# Side-chain changes in a minibinder against an Oscillospiraceae DUF6514 protein

Target, a DUF6514 family protein or one domain of it: MNRKSGRKQRMVIYQVIEEILEISEIGSYTTFGICAYQKAGDDPKQLSHVPDVFLHREEAERFAGMCNRLELDVSHLFDVIADIL

Starting 88-residue minibinder: NPENMSEPKRIALELIERAFGPDPQLRALAPAYGRILEEVPESVAERAIDIYASMVEAGADVDRDPEARERLRSAIGHVLRPGKEAAQ

The site spans a hydrophobic helical patch near the target's C-terminus (Phe78 to Leu85), a strand region including Ile23, Glu25, Ile26 and Tyr29, and a loop from Pro51 to His56. Binder helix 2 meets the patch, helix 3 the strand region, and helix 4 mainly the strands and loop. All structures and outcomes are computational predictions, with no laboratory measurement behind them. Each round alters the template, meaning the best binder so far, which is initially the starting design.

## The helical patch and the acidic contacts

Round 1 makes Q25N/L29F in helix 2, where Gln25 rests on target Phe78 and Leu29 on target Ile81 and Ala82. The pair is predicted to be very harmful, and no reliable complex emerges. Asparagine may fall short of the patch, or phenylalanine may crowd it.

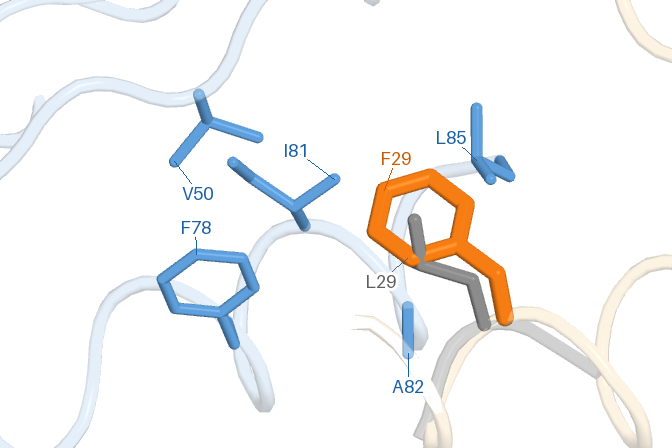
L29F, overlaid on the template's pose, with the old side chain in gray, the new in orange, and target residues including Ile81 and Ala82 in blue. Here and below, any dashes link polar atoms that lie close in one sampled model; some don't hold up in repeat predictions, and the text doesn't count them.

Round 2 applies R71N/R81Y to helix 4. Arg71 forms a salt bridge with target Glu25. Arg81 forms one with target Asp52, hydrogen-bonds to the backbone of Asp52 and Val53, and packs against both and Leu55. The variant scores far below the template and cannot be placed with confidence. Losing the positive partners of these carboxylates is a plausible cause.

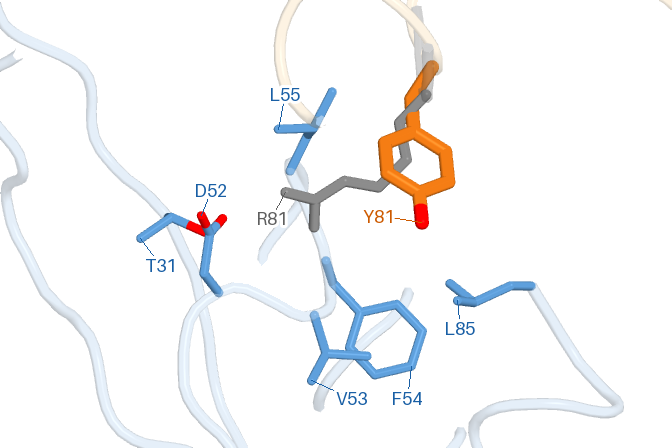
R81Y, overlaid on the template's pose, near target Asp52, Val53 and Leu55.

## The strand region and its neighbors

In round 3, S54L/H78F replaces Ser54 of helix 3, which lies against target Glu25, and His78 of helix 4, which lies on target Ile26 and Tyr29. The design underperforms badly in silico, with its pose unresolved. Both changes trade a polar group for a larger hydrophobic one, which may fit poorly beside the acidic residue and tyrosine hydroxyl.

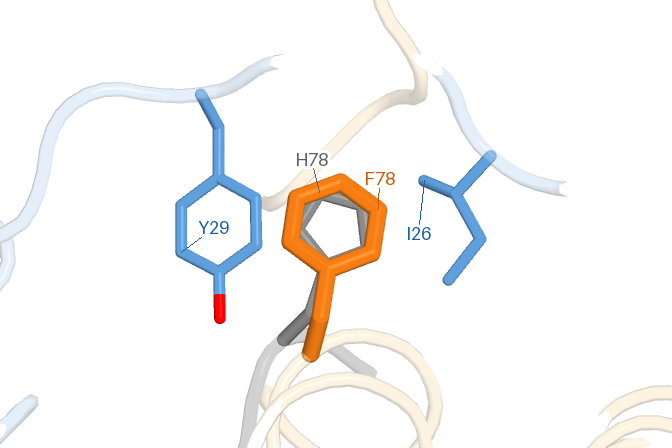
H78F beside target Ile26 and Tyr29.

Round 4, S54Y/M55H, alters the same serine and the adjacent Met55, which only grazes target Glu25. This is predicted to weaken binding greatly, and the model settles on no clear arrangement. With round 3, it suggests limited room at position 54, although neither round isolates that change.

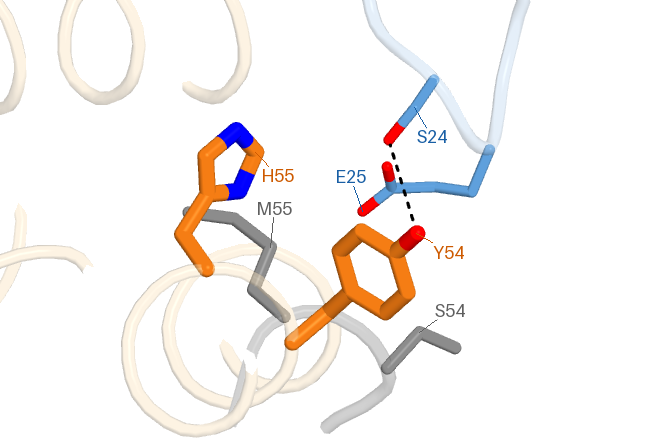
S54Y/M55H near target Ser24 and Glu25.

Round 5 combines A75L/R81K. Ala75 is in marginal contact with target Ile23 and Ile26, while Arg81 grips the target loop. The combination is predicted to be severely damaging and yields no trustworthy pose. Lysine keeps the charge but lacks the flat guanidinium group that can bond to carboxylate and backbone together. Leucine may also be too large for position 75.

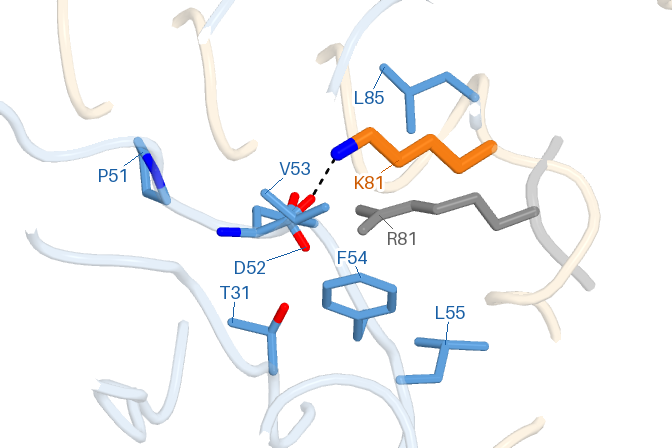
R81K beside target Asp52, Val53 and Leu55.

## The target's C-terminus

Round 6 introduces A32R/K84E. Ala32 sits against target Ala82 and Leu85, and Lys84 hydrogen-bonds to the backbone of Leu85. The result scores well below the template, with no dependable docking. Arginine probably overfills the alanine's space, and glutamate cannot donate the hydrogen bond that lysine does.

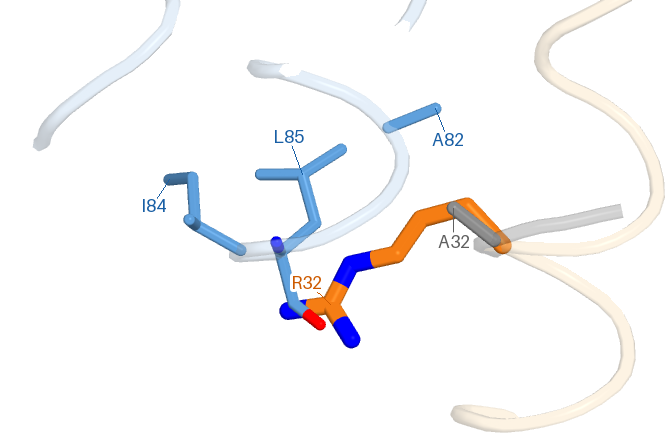
A32R, overlaid on the template's pose, near target Ala82, Ile84 and Leu85.

## Packing on the strands and the helical patch

In round 7, M55A/H78A shortens the methionine that brushes target Glu25 and the histidine that covers target Ile26 and Tyr29. A large weakening of binding is predicted, and the binder's placement is uncertain. Alanine would leave the surface beneath the imidazole ring largely uncovered.

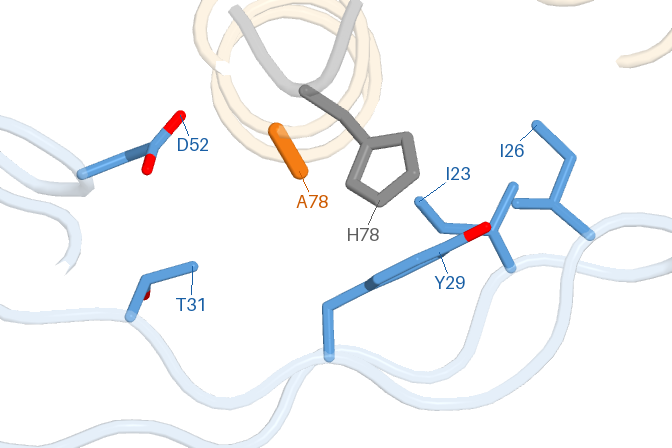
H78A with nearby target residues, including Ile26 and Tyr29.

Round 8 pairs that histidine with Ile49, a helix 3 residue lacking persistent target contact, in I49V/H78F. The variant underperforms in silico, again without a credible pose. Since position 49 has no contact to lose, suspicion falls on phenylalanine, which keeps a ring but drops its polar nitrogens. An effect of valine on the binder's own packing remains possible.

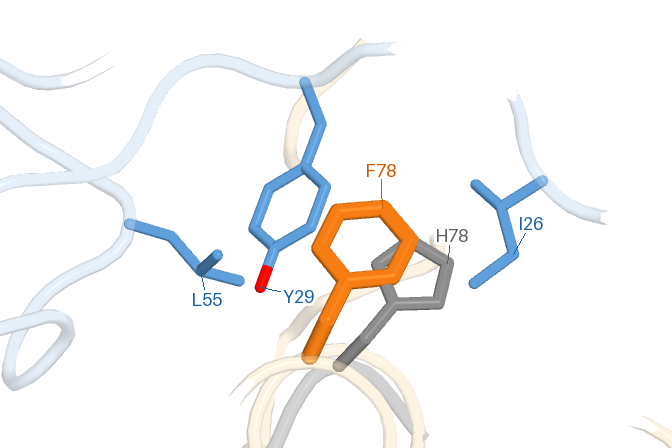
H78F near target Ile26, Tyr29 and Leu55.

Round 9, L29F/H78I, changes the leucine on target Ile81 and Ala82 together with the histidine on target Ile26 and Tyr29. It is predicted to be highly harmful and leaves the complex ill-defined. Small, aromatic and branched replacements for His78 have each appeared in poorer designs, suggesting that both its shape and its polarity matter.

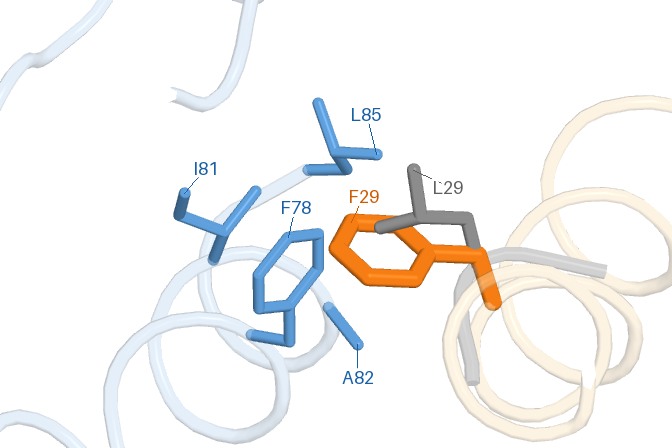
L29F, overlaid on the template's pose, facing target Phe78, Ile81, Ala82 and Leu85.

Round 10 makes A28M/L29Y. Ala28 skims target Phe78, Asp79 and Ala82, next to the Leu29 contact with target Ile81 and Ala82. The design scores far below the template, and no convincing interface forms. The added bulk may hold the two helices apart.

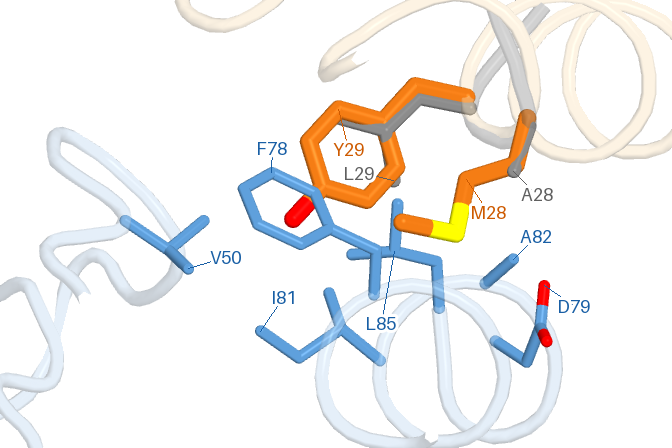
A28M/L29Y, overlaid on the template's pose, near target Phe78, Asp79, Ile81 and Ala82.

## Long polar side chains across the site

Round 11 tests Q25V/R81K, replacing the glutamine on target Phe78 and the arginine at target Asp52, Val53 and Leu55. The pair is predicted to be strongly damaging, with no assured orientation. Valine, like asparagine, is shorter than glutamine and may miss the aromatic ring. A second poor result with Lys81 hints that charge alone is insufficient there.

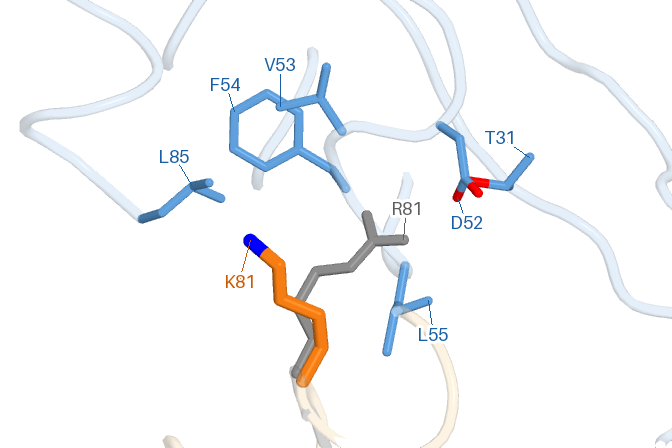
R81K, overlaid on the template's pose, near target Asp52, Val53 and Leu55.

In round 12, R35K/R71A removes Arg35, which hydrogen-bonds to the backbone of target Ala82, and Arg71, the partner of target Glu25. The variant underperforms by a wide margin in silico and lacks a reliable pose. Lysine may not reach the backbone carbonyl, and alanine, like asparagine, cannot form a salt bridge.

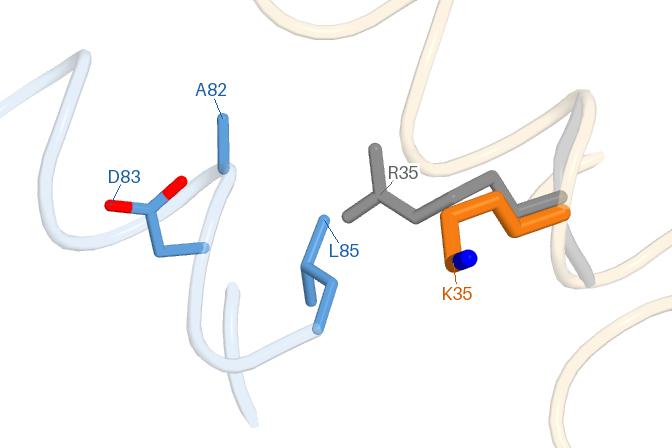
R35K, overlaid on the template's pose, near target Ala82, Asp83 and Leu85.

## Helix 2 and the middle of helix 4

Round 13 is L29F/A75S, involving the leucine against target Ile81 and Ala82 and the alanine at the fringe of target Ile23 and Ile26. It is predicted to weaken binding sharply, leaving the geometry undetermined. Every aromatic tried at position 29 accompanies a large loss, consistent with a space sized for leucine. Serine may also suit the target isoleucines poorly.

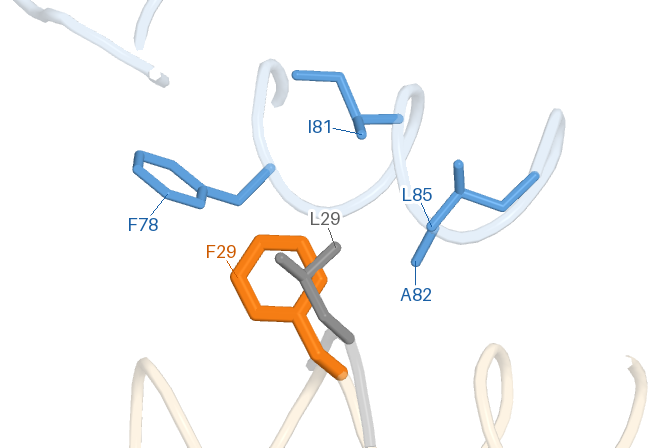
L29F, overlaid on the template's pose, beside target Ile81 and Ala82.

Round 14 applies E39R/S74H to the still unchanged starting design. Glu39 in helix 2 has no lasting target contact, while Ser74 makes a backbone hydrogen bond to target Tyr29 and a hydrogen bond to target Asp52. The pair is predicted to be advantageous and becomes the template.

His74 keeps a hydrogen bond to Asp52 and packs against target Leu21, Ile23, Pro51 and Asp52. The bond to Tyr29 disappears, as does that between binder Lys84 and target Leu85. The imidazole probably fills space that serine leaves empty while still satisfying the carboxylate. Arg39 makes no stable contact, but a contribution from its charge cannot be excluded.

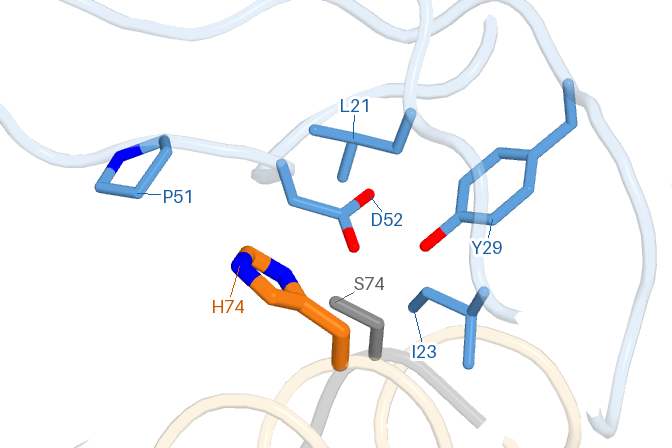
S74H among target Leu21, Ile23, Tyr29, Pro51 and Asp52.

## Around target Asp52

Round 15, H74L/R81L, replaces the new histidine and Arg81, which in this template packs on target Asp52 and Leu55 and holds Asp52 by a salt bridge and a bond to its backbone. The variant scores far below the template and has no well-supported pose. Leucines can pack but would leave the aspartate without these polar partners, a likely penalty.

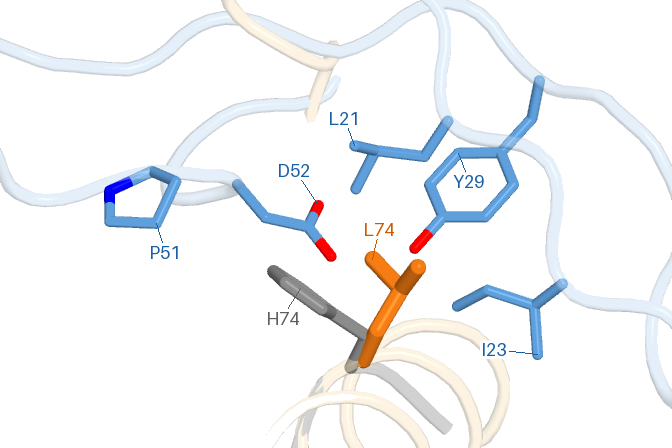
H74L, overlaid on the template's pose, near target Leu21, Ile23, Pro51 and Asp52.

## The binder's ends and the target loop

Round 16 makes N1P/E7P, at the binder's N-terminus and in helix 1, where neither residue regularly touches the target. This is predicted to be harmful, and the template is retained. Neither proline gains a contact, so the interface offers no explanation.

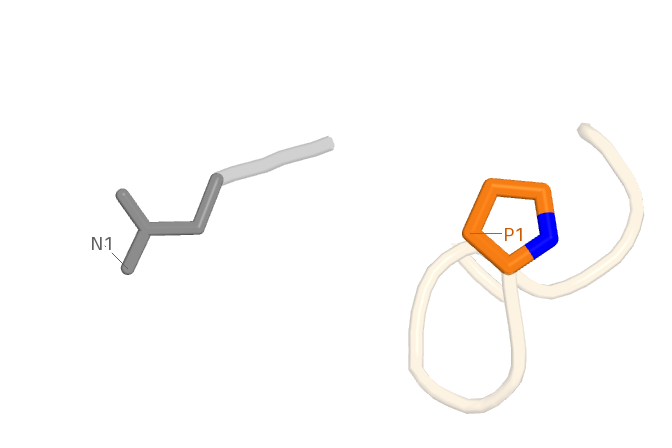
N1P, with the template overlaid on the new pose and no target residue close enough to draw.

Round 17 tries E7P/P82K. Glu7 lacks a consistent target contact, as does Pro82 of helix 4 in this template. The design greatly outperforms the template in silico, and both changes are carried forward.

Lys82 packs on target Leu55, while Pro7 stays off the interface. Binder His74 regains the backbone hydrogen bond to target Tyr29, Ala75 takes over from it in packing on target Ile23, and Lys84 again bonds to the backbone of target Leu85. Removing a proline may let helix 4 seat better, with lysine's aliphatic stem covering the leucine. Round 16 makes E7P the less likely source of the gain, but neither change is tested alone.

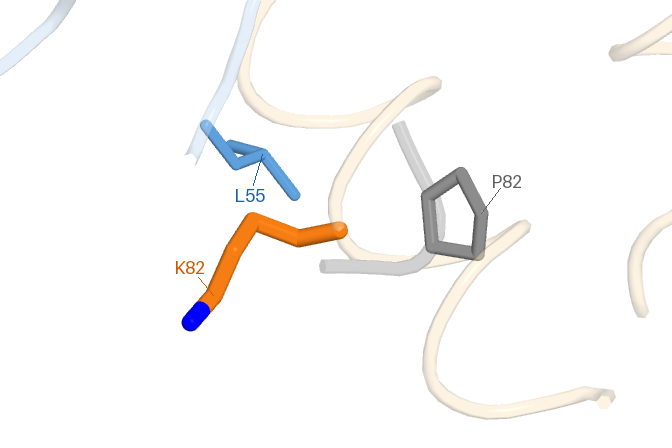
P82K beside target Leu55.

Round 18 introduces Y33F/K82E, where Tyr33 of helix 2 rests on target Leu85 and Lys82 on target Leu55. The pair is predicted to weaken binding and is not adopted. Both packing contacts persist, and binder Arg81 gains a hydrogen bond to the backbone of target Val53, but His74 loses its bond to target Tyr29. Glutamate may be unfavorable near the target's acidic residues, or the tyrosine hydroxyl may matter; the contacts do not decide between these.

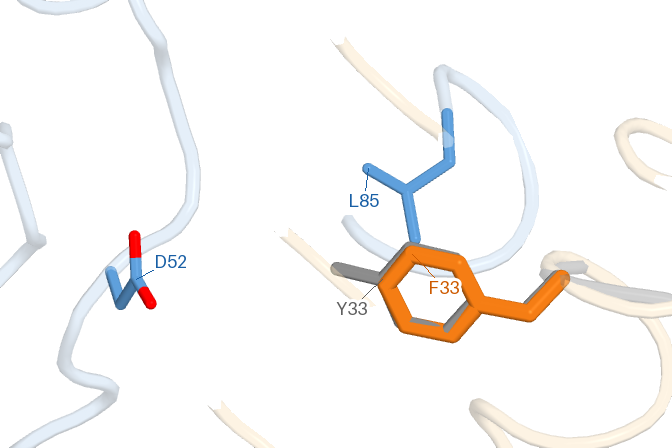
Y33F near target Asp52 and Leu85.

## The resulting interface

The best design overall, from round 17, carries E7P/E39R/S74H/P82K: NPENMSPPKRIALELIERAFGPDPQLRALAPAYGRILERVPESVAERAIDIYASMVEAGADVDRDPEARERLRHAIGHVLRKGKEAAQ

It scores far above the starting design, with a confidently predicted interface. Binder Arg47 now hydrogen-bonds to the backbone of target Glu25, and Arg71 packs on target Ile23 in place of its original salt bridge. Binder Glu85 lies against target Leu55 and His56 and hydrogen-bonds to the latter.

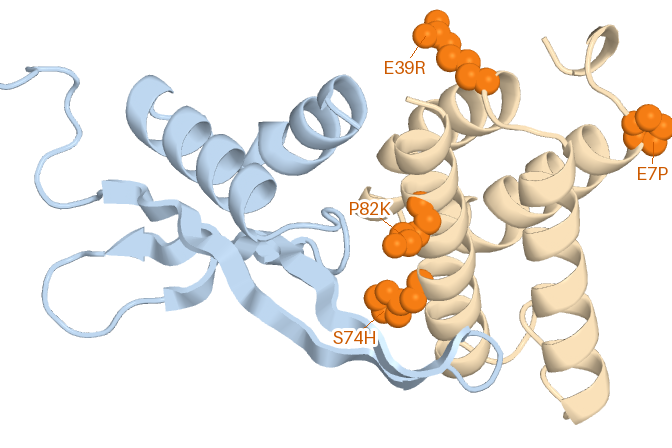
The whole final complex, with the target in pale blue, the binder in pale orange, and side chains that differ from the start as orange spheres.

Because all changes come in pairs, preferences at single positions are inferences. On the target's helical patch, the predictions favor close packing by binder Gln25, Leu26, Leu29, Ala32, Tyr33 and Ile36, with Arg35 and Lys84 donating hydrogen bonds to the backbone. Across the strand region, they favor small residues at 54 and 75, arginine at 71 and histidine at 78. At the target loop, they favor side chains that both pack and hydrogen-bond, namely His74 and Arg81 around target Asp52, with binder Lys82 over target Leu55.

They disfavor aromatics at binder position 29, added bulk at 28, 32 and 54, shorter residues at 25, and glutamate at 82 or 84. Lysine appears a poor substitute for Arg35 or Arg81, as do purely hydrophobic side chains for the polar groups facing target Asp52 and Tyr29.